Substitutions in a minibinder against a Mycena kinase

The target is a TKL/TKL-ccin protein kinase from Mycena, possibly one domain of it.

Target sequence: MVRMPDDLNQAEDFIKKFRREVHVWSPLKHKNILPLIGVCEDLTPLPVLISPFYEFGHIETYLRKHPEINRQELVLGVASGLEFLHANDIVHGDLKPQNVLVDKQGTARICDFGISKILNRSGFTTCTVGTAPYMAPELLFVIDGMAVDELPSTTKSSDVYSFGLVALEILTSLPSKGRPSKAIVTATMLAKLRPKRMDYDVRTVKSETWSVLDQCWTFEPQQRPAISQVLRKLDSSF

Starting binder sequence: MKKWKISLLGIEIDPSEDDDNPFVLIILYVRFTNDDGESEDYEVEVFVPKSEAPAFMSEWSDSELEQILKKVKEFLKDYLS

In silico complex, binder last:
Amino acid sequence: MVRMPDDLNQAEDFIKKFRREVHVWSPLKHKNILPLIGVCEDLTPLPVLISPFYEFGHIETYLRKHPEINRQELVLGVASGLEFLHANDIVHGDLKPQNVLVDKQGTARICDFGISKILNRSGFTTCTVGTAPYMAPELLFVIDGMAVDELPSTTKSSDVYSFGLVALEILTSLPSKGRPSKAIVTATMLAKLRPKRMDYDVRTVKSETWSVLDQCWTFEPQQRPAISQVLRKLDSSF
Amino acid sequence: MKKWKISLLGIEIDPSEDDDNPFVLIILYVRFTNDDGESEDYEVEVFVPKSEAPAFMSEWSDSELEQILKKVKEFLKDYLS
């Protein structure tokens, strides 16, 4: 029998937050979302979680092994999954290729939403280790001396920015490049870190498709389209 | 009535780097197979307090693992019925 952690107050707060997020995940059923099949109580302080295992794994690995598959369908799948989350008022907060699985039918499924915030801390956990190439610029804009509770939070608009980067990587197999230097990062420098049209072949990404992705990278979060608009425009552009 | 069995395919340990997370994640990869040869694969995520993790990583208690797999088997039988 697994025992409680040594710090009961910290563990109890963590357990309550974890259980709340499991409750949010449990009812989510969508073809582009990793389902929570179930939970087993009474074995450990936290419920044991059961989900499908997909042998194809993460989309990055899948694309390396199957370079000829329909990448446009995968992009539309990720967009549809994100649309479903946003329609349920769920911000993913850490969308990247490692959080997209490919199921047995070759369908993209978003994973590590909600729960990943609890397991890895909300917000900038990945930023404290290094540059997060999929994060929207407003999440990287840190003023020296800023308190932790003043740091920006992920939003639906920041998810849309990350989606644009993930979609581009799915379409091209070119990973996100560029990282901020150790020097002070300004809004002007962050505006320049987004993908540039000249670096991508028009035969790989059509001008119409690029135009939709470009809107996802609008510097001002409030000016980015909703994921539902992105999905419709991408589908039309393919 | 179909009989189901559960097989352990592998174990992965994902220790948290977050000091505020008091748990370590252990992932069990399992295969659930019936008499007709039909099978489905699952991830079973088990969260173990960091104070208990060294015992799990160096010495697996067959009783603890067996209890988890038994409960998972019971759940999956109901789920697939």

Every structure here is a prediction, and every binding outcome is computed from those structures rather than measured.

1. Phe23Ile + Tyr79Phe comes out behind the starting binder in the prediction. In binder strand 2, Phe23 lies against the target's Phe14, Ile15 and Leu46. Isoleucine loses Ile15, the pose shifts, and the neighbouring binder loop releases Phe14. Position 79, in helix 2, keeps target Ile37, so the lost ring at 23 is the likelier cause.

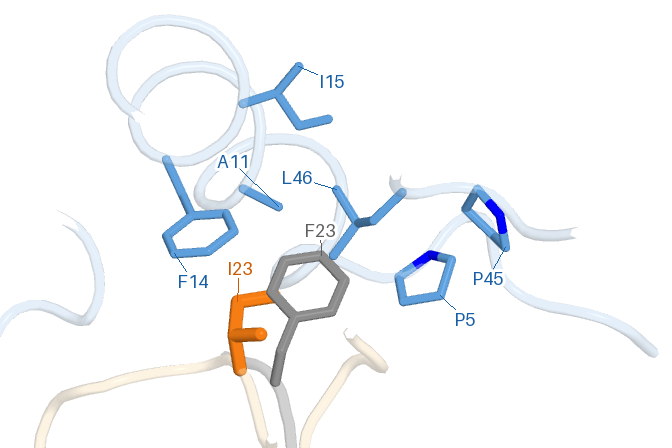
Binder Phe23Ile near target Phe14, Ile15 and Leu46, with the old side chain gray, the new one orange and target residues blue. Throughout, dashed lines are the polar contacts of just the one model drawn; the description keeps to bonds found in a majority of the models.

2. Tyr29Phe + Glu40Leu is a poorer predicted binder than the parent sequence. Either ring at strand 2 position 29 meets target Phe53. In strand 3, however, leucine cannot replace Glu40's salt bridge to target Lys104 and finds no steady partner, which plausibly explains the drop.

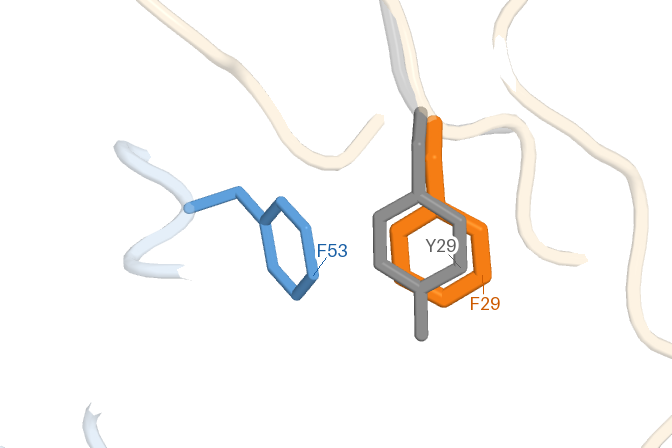
Binder Tyr29Phe beside target Phe53.

3. Val46Met + Phe75Leu leaves computed binding about level, so the parent sequence stays. Methionine in strand 3 meets target Val48 as valine does. In helix 2, leucine trades target Ile37 and Gly38 for Cys40 while keeping Ile50, suggesting that this patch does not require a ring.

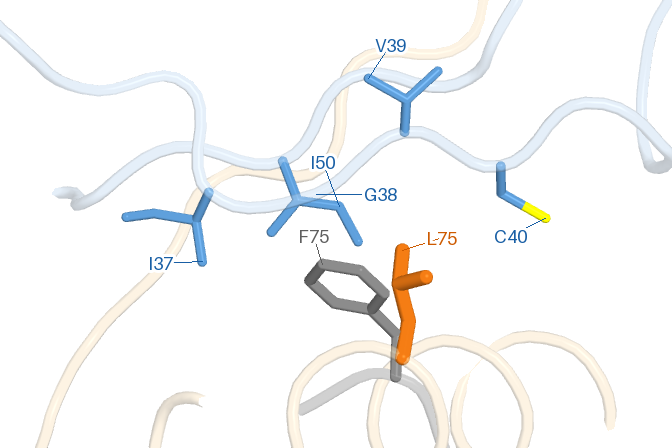
Binder Phe75Leu with target Ile37, Gly38, Cys40 and Ile50.

4. With Tyr42Gln + Glu43Thr + Glu45Tyr, computed binding goes down. All three sit in strand 3, whose backbone hydrogen bonds from 43 and 45 to target Ser51 and Leu49 survive. Tyr45 adds contact with target Leu49 and Ile115, but Thr43 loses Phe53, and polar Gln42 only grazes the hydrophobic Ile50 that tyrosine covers, a possible cost.

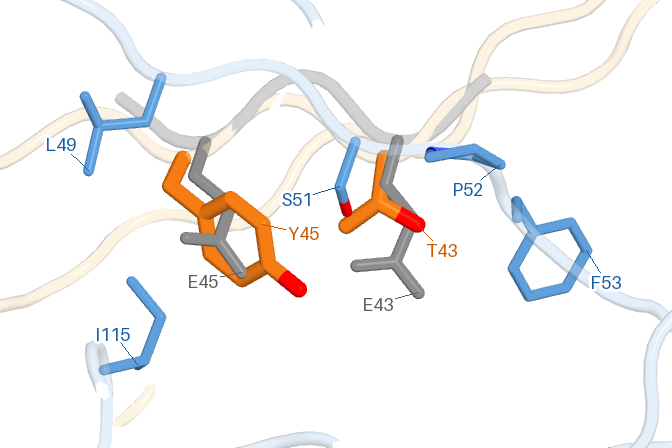
Binder Glu45Tyr and Glu43Thr near target Leu49, Ser51, Phe53 and Ile115.

5. Tyr42Phe + Phe56Met is predicted to bind about as well as the parent sequence and is not kept. Phe42 holds target Ile50 and adds Ile37, so the hydroxyl seems dispensable. Met56, in helix 1, gains target Val2 without evident benefit.

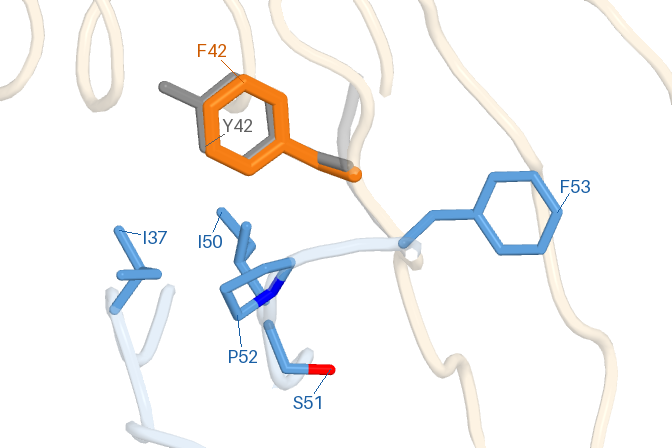
Binder Tyr42Phe beside target Ile37 and Ile50.

6. Pro22Ser + Asp41Tyr + Phe75Met falls behind in the prediction. Loop residue Pro22 rests on target Ala11 and Phe14, whereas serine only skims that helix. The pose shifts, and binder Phe23 loses target Ile15 and Leu46. Tyr41 adds target Glu55 and Met75 spreads along the Gly38 to Cys40 strand, but the loosened loop may outweigh these gains.

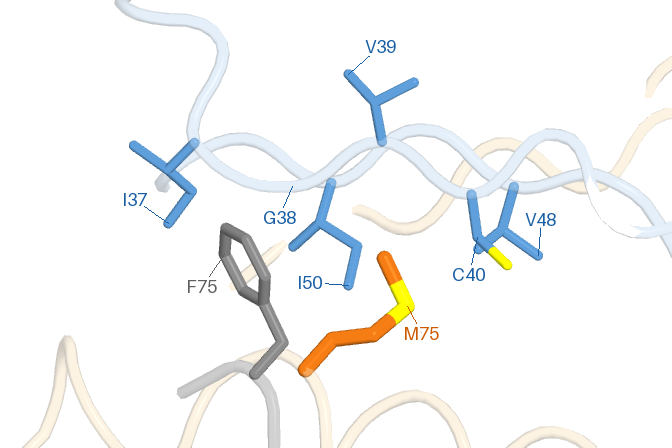
Binder Phe75Met with target Ile37 through Cys40, Val48 and Ile50.

7. Tyr42Lys + Glu43Asn + Ser51Asp is predicted to bind far more weakly. Lys42 brings a charge to the target's hydrophobic Ile37 and Ile50, and Asp51, in helix 1, sits near the like-charged target Asp6. Asn43 adds a hydrogen bond to target Pro52's backbone, but the binder's salt bridge to Lys104 disappears. Both new charges are plausible liabilities.

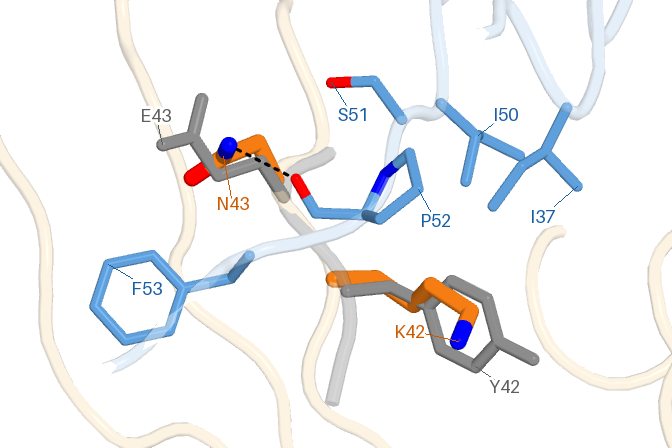
Binder Glu43Asn and Tyr42Lys near target Ile37, Ile50, Pro52 and Phe53.

8. Phe23Tyr + Asp41Tyr + Glu45Trp makes little difference to computed binding, and the parent sequence stands. Tyr23 keeps target Phe14 and Leu46 without Ile15, so losing Ile15 alone probably does not explain round 1. Tyr41 preserves the Phe53 contacts, while Trp45 covers target Leu49 and Ile115 for no net gain.

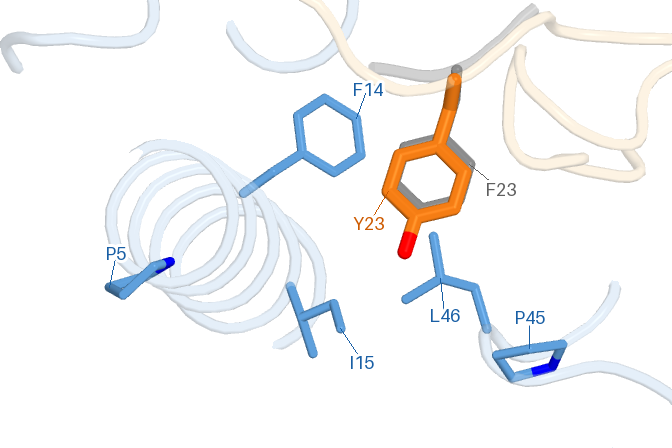
Binder Phe23Tyr among target Phe14, Ile15 and Leu46.

9. Phe23Ala + Glu64Trp + Gln67Gly gives a poorer predicted binder. Alanine reaches only target Phe14, and the pose shifts as it does with isoleucine, suggesting that a ring at 23 steadies this end. In helix 2, positions 64 and 67 lose faint contacts with target Met1 and Leu43, and glycine may also destabilize the helix.

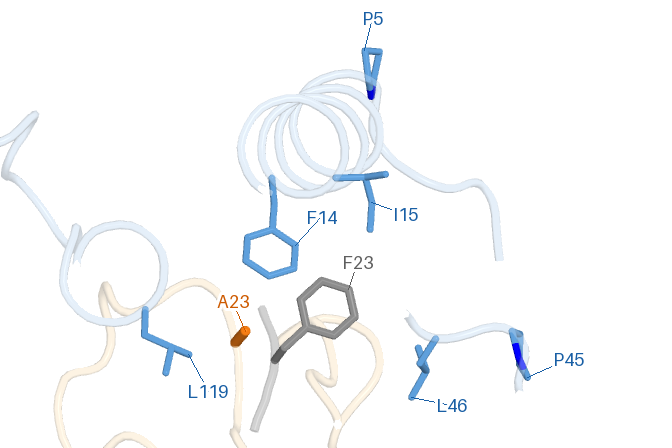
Binder Phe23Ala near target Phe14, Ile15 and Leu46.

10. Computed binding drops with Glu64Thr + Ile68Met. These helix 2 positions give up marginal contacts with target Met1 and Leu43. Binder Val72 loses target Ile50 while Val44 gains it, so the contacts offer no clear explanation.

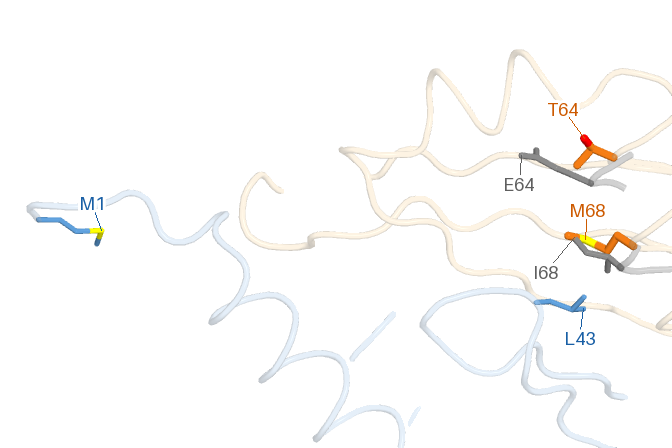
Binder Glu64Thr and Ile68Met with target Met1 and Leu43.

11. Tyr29Lys + Ser51Lys ties with the parent sequence in the prediction and is set aside. Lys29 still lies against target Phe53, presumably through its hydrocarbon stem. Lys51 only brushes target Asp6, forming no salt bridge despite the opposite charge.

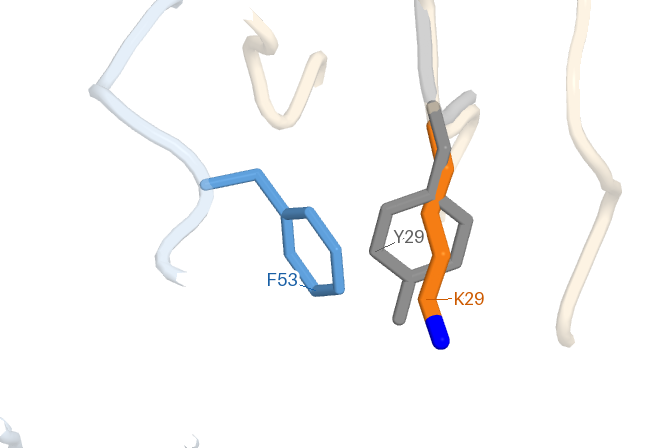
Binder Tyr29Lys beside target Phe53.

12. Ser16Asn + Glu45Pro is predicted to bind more weakly. Loop position 16 has no steady target partner either way. Pro45 keeps a backbone hydrogen bond to target Leu49 and adds side-chain contact. The contacts do not explain the loss, though proline lacks an amide hydrogen and generally suits strands poorly.

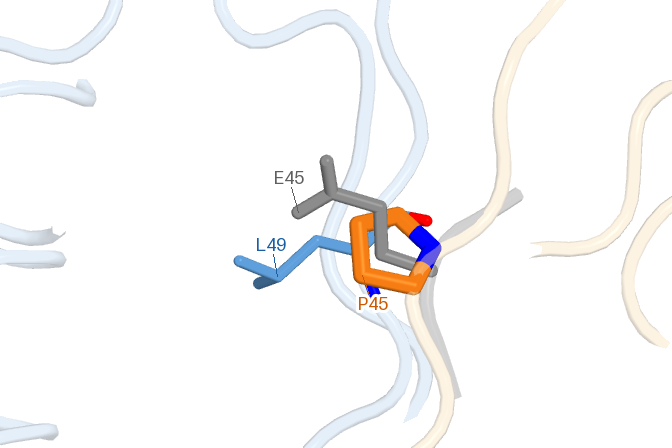
Binder Glu45Pro beside target Leu49.

13. Phe23Tyr + Glu43Lys + Phe75Val comes out ahead in the prediction and becomes the parent sequence. Tyr23 holds target Phe14 and Leu46, and Lys43 keeps the backbone bond to Ser51 while leaving Phe53. Val75 trades target Ile37 for Cys40, and its smaller size may let helix 2 settle differently: binder Leu76 now reaches Ile50, and Lys71 pairs with target Asp42. Binder Tyr42 takes up Ile37. No single substitution can be credited.

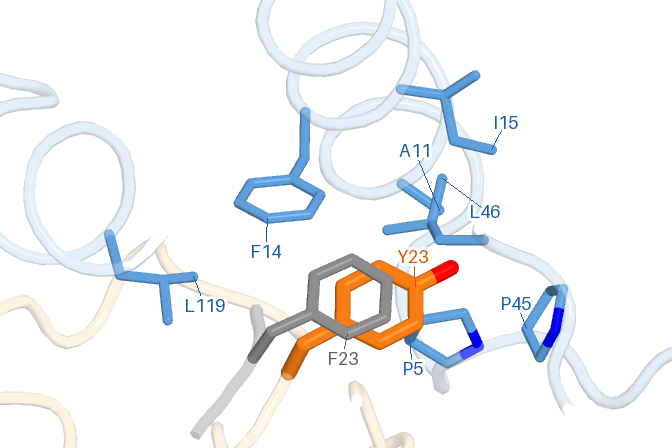
Binder Phe23Tyr with target Phe14, Ile15 and Leu46.

14. Leu9Ala + Asp41Pro lowers computed binding relative to the new parent sequence. Ala9, in strand 1, loses a glancing contact with target Phe53. Pro41 retains its backbone bond and contact there, but the salt bridge from binder Lys71 to target Asp42 goes. Another strand proline, or the trimmed leucine, may unsettle the binder's sheet.

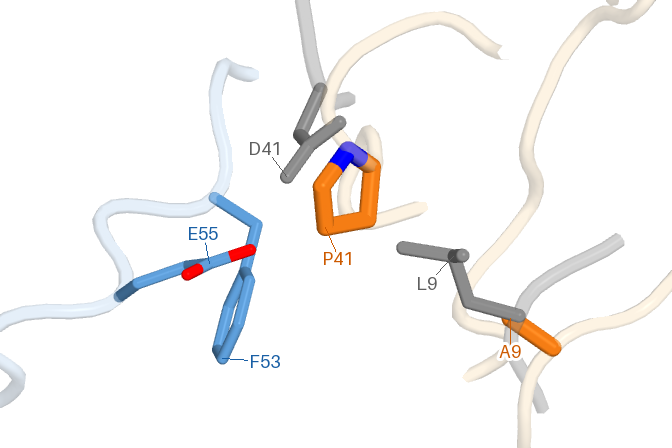
Binder Asp41Pro and Leu9Ala near target Phe53 and Glu55.

15. Asp41Leu + Gln67Arg is a better predicted binder, and both substitutions are carried forward. Leu41 keeps the backbone bond and contact with target Phe53 and adds Glu55, removing a negative charge near that acid. Arg67 reaches target Leu43, where glutamine has no steady contact, lying against it and hydrogen bonding to its backbone. Either could help. Binder Leu76 loosens from Ile50 and Lys71 loses its salt bridge, so neither contact seems essential.

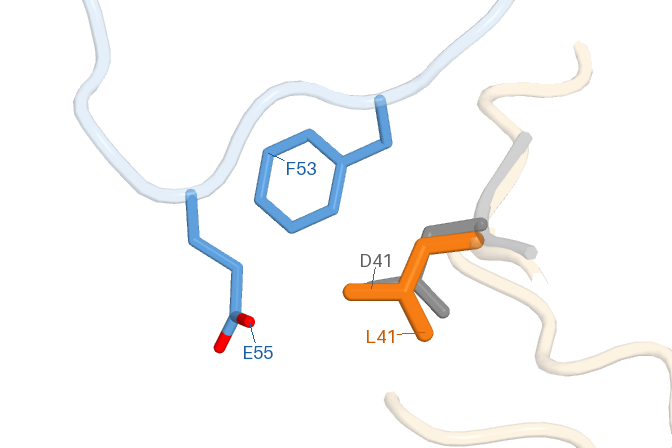
Binder Asp41Leu beside target Phe53 and Glu55.

16. Ser16Ala + Glu52Tyr leaves computed binding essentially unchanged and is not adopted. Neither loop position 16 nor helix 1 position 52 steadily engages the target, before or after. Elsewhere, binder Tyr23 and Phe47 lose target Leu46 while Phe47 gains Phe14, with little net effect.

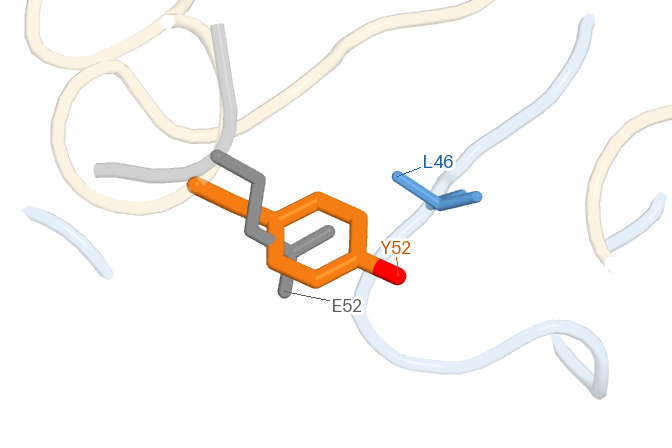
Binder Glu52Tyr with target Leu46.

17. Arg67Asn + Leu76Tyr is predicted to bind more weakly than the parent sequence. The shorter asparagine loses both interactions with target Leu43, and binder Lys71 leaves target Cys40. Tyr76, also in helix 2, meets Ile50 more firmly than leucine does. The result fits a useful role for Arg67, though the bulkier tyrosine could also be responsible.

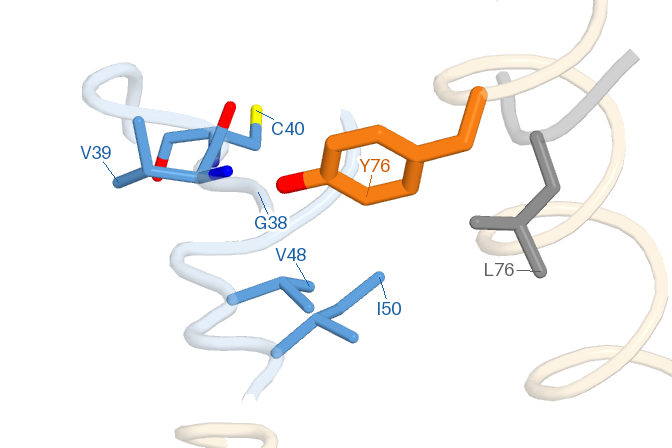
Binder Leu76Tyr near target Cys40, Val48 and Ile50, with the old binder laid onto the new pose.

18. Glu45Asp + Lys71Arg comes out even in the prediction, leaving the parent sequence in place. Asp45 preserves the backbone bond to target Leu49. Arg71 keeps target Leu43 and exchanges Cys40 for a salt bridge with Asp42, apparently an even trade.

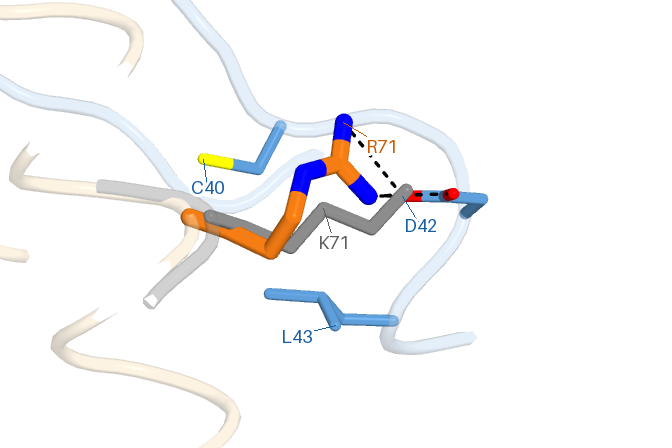
Binder Lys71Arg with target Cys40, Asp42 and Leu43.

The best design overall comes from round 15. It carries Phe23Tyr + Asp41Leu + Glu43Lys + Gln67Arg + Phe75Val and is predicted to bind more tightly than the starting binder, with a confidently modelled interface.

Final binder sequence: MKKWKISLLGIEIDPSEDDDNPYVLIILYVRFTNDDGESELYKVEVFVPKSEAPAFMSEWSDSELERILKKVKEVLKDYLS

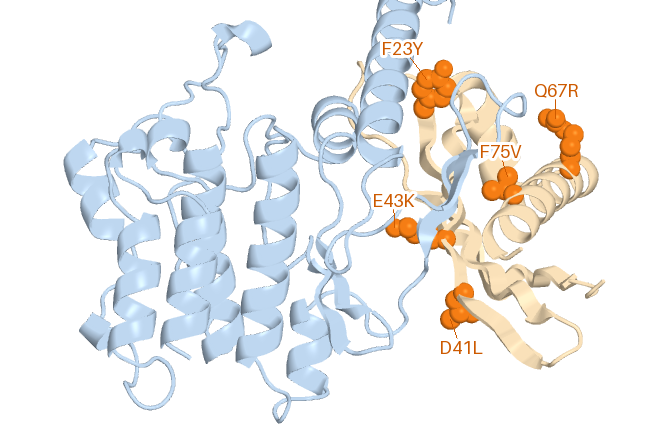
The final complex, with the target pale blue, the binder pale orange and side chains that differ from the start as orange spheres.

The predictions favor a binder strand whose positions 41, 43 and 45 pair through the backbone with target Phe53, Ser51 and Leu49. Leucine at 41, lysine at 43 and an acid at 45 are compatible with that pairing. Around it, they favor an aromatic ring at 42 over target Ile37 and Ile50, Glu40 opposite target Lys104, and Pro22 with a ring at 23 against target Phe14. Binder Phe47, never varied, covers target Phe18, Leu46, Leu49 and Leu119.

On binder helix 2, the favored pattern is hydrophobic Val72 and compact Val75 over target Ile50, Tyr79 at Ile37, and long basic side chains at 67 and 71 beside Leu43. The predictions argue against proline in the pairing strand, nonaromatic residues at 23, polar or charged replacements at 42, and an acid near target Asp6. Because every round combines substitutions, these preferences remain inferences.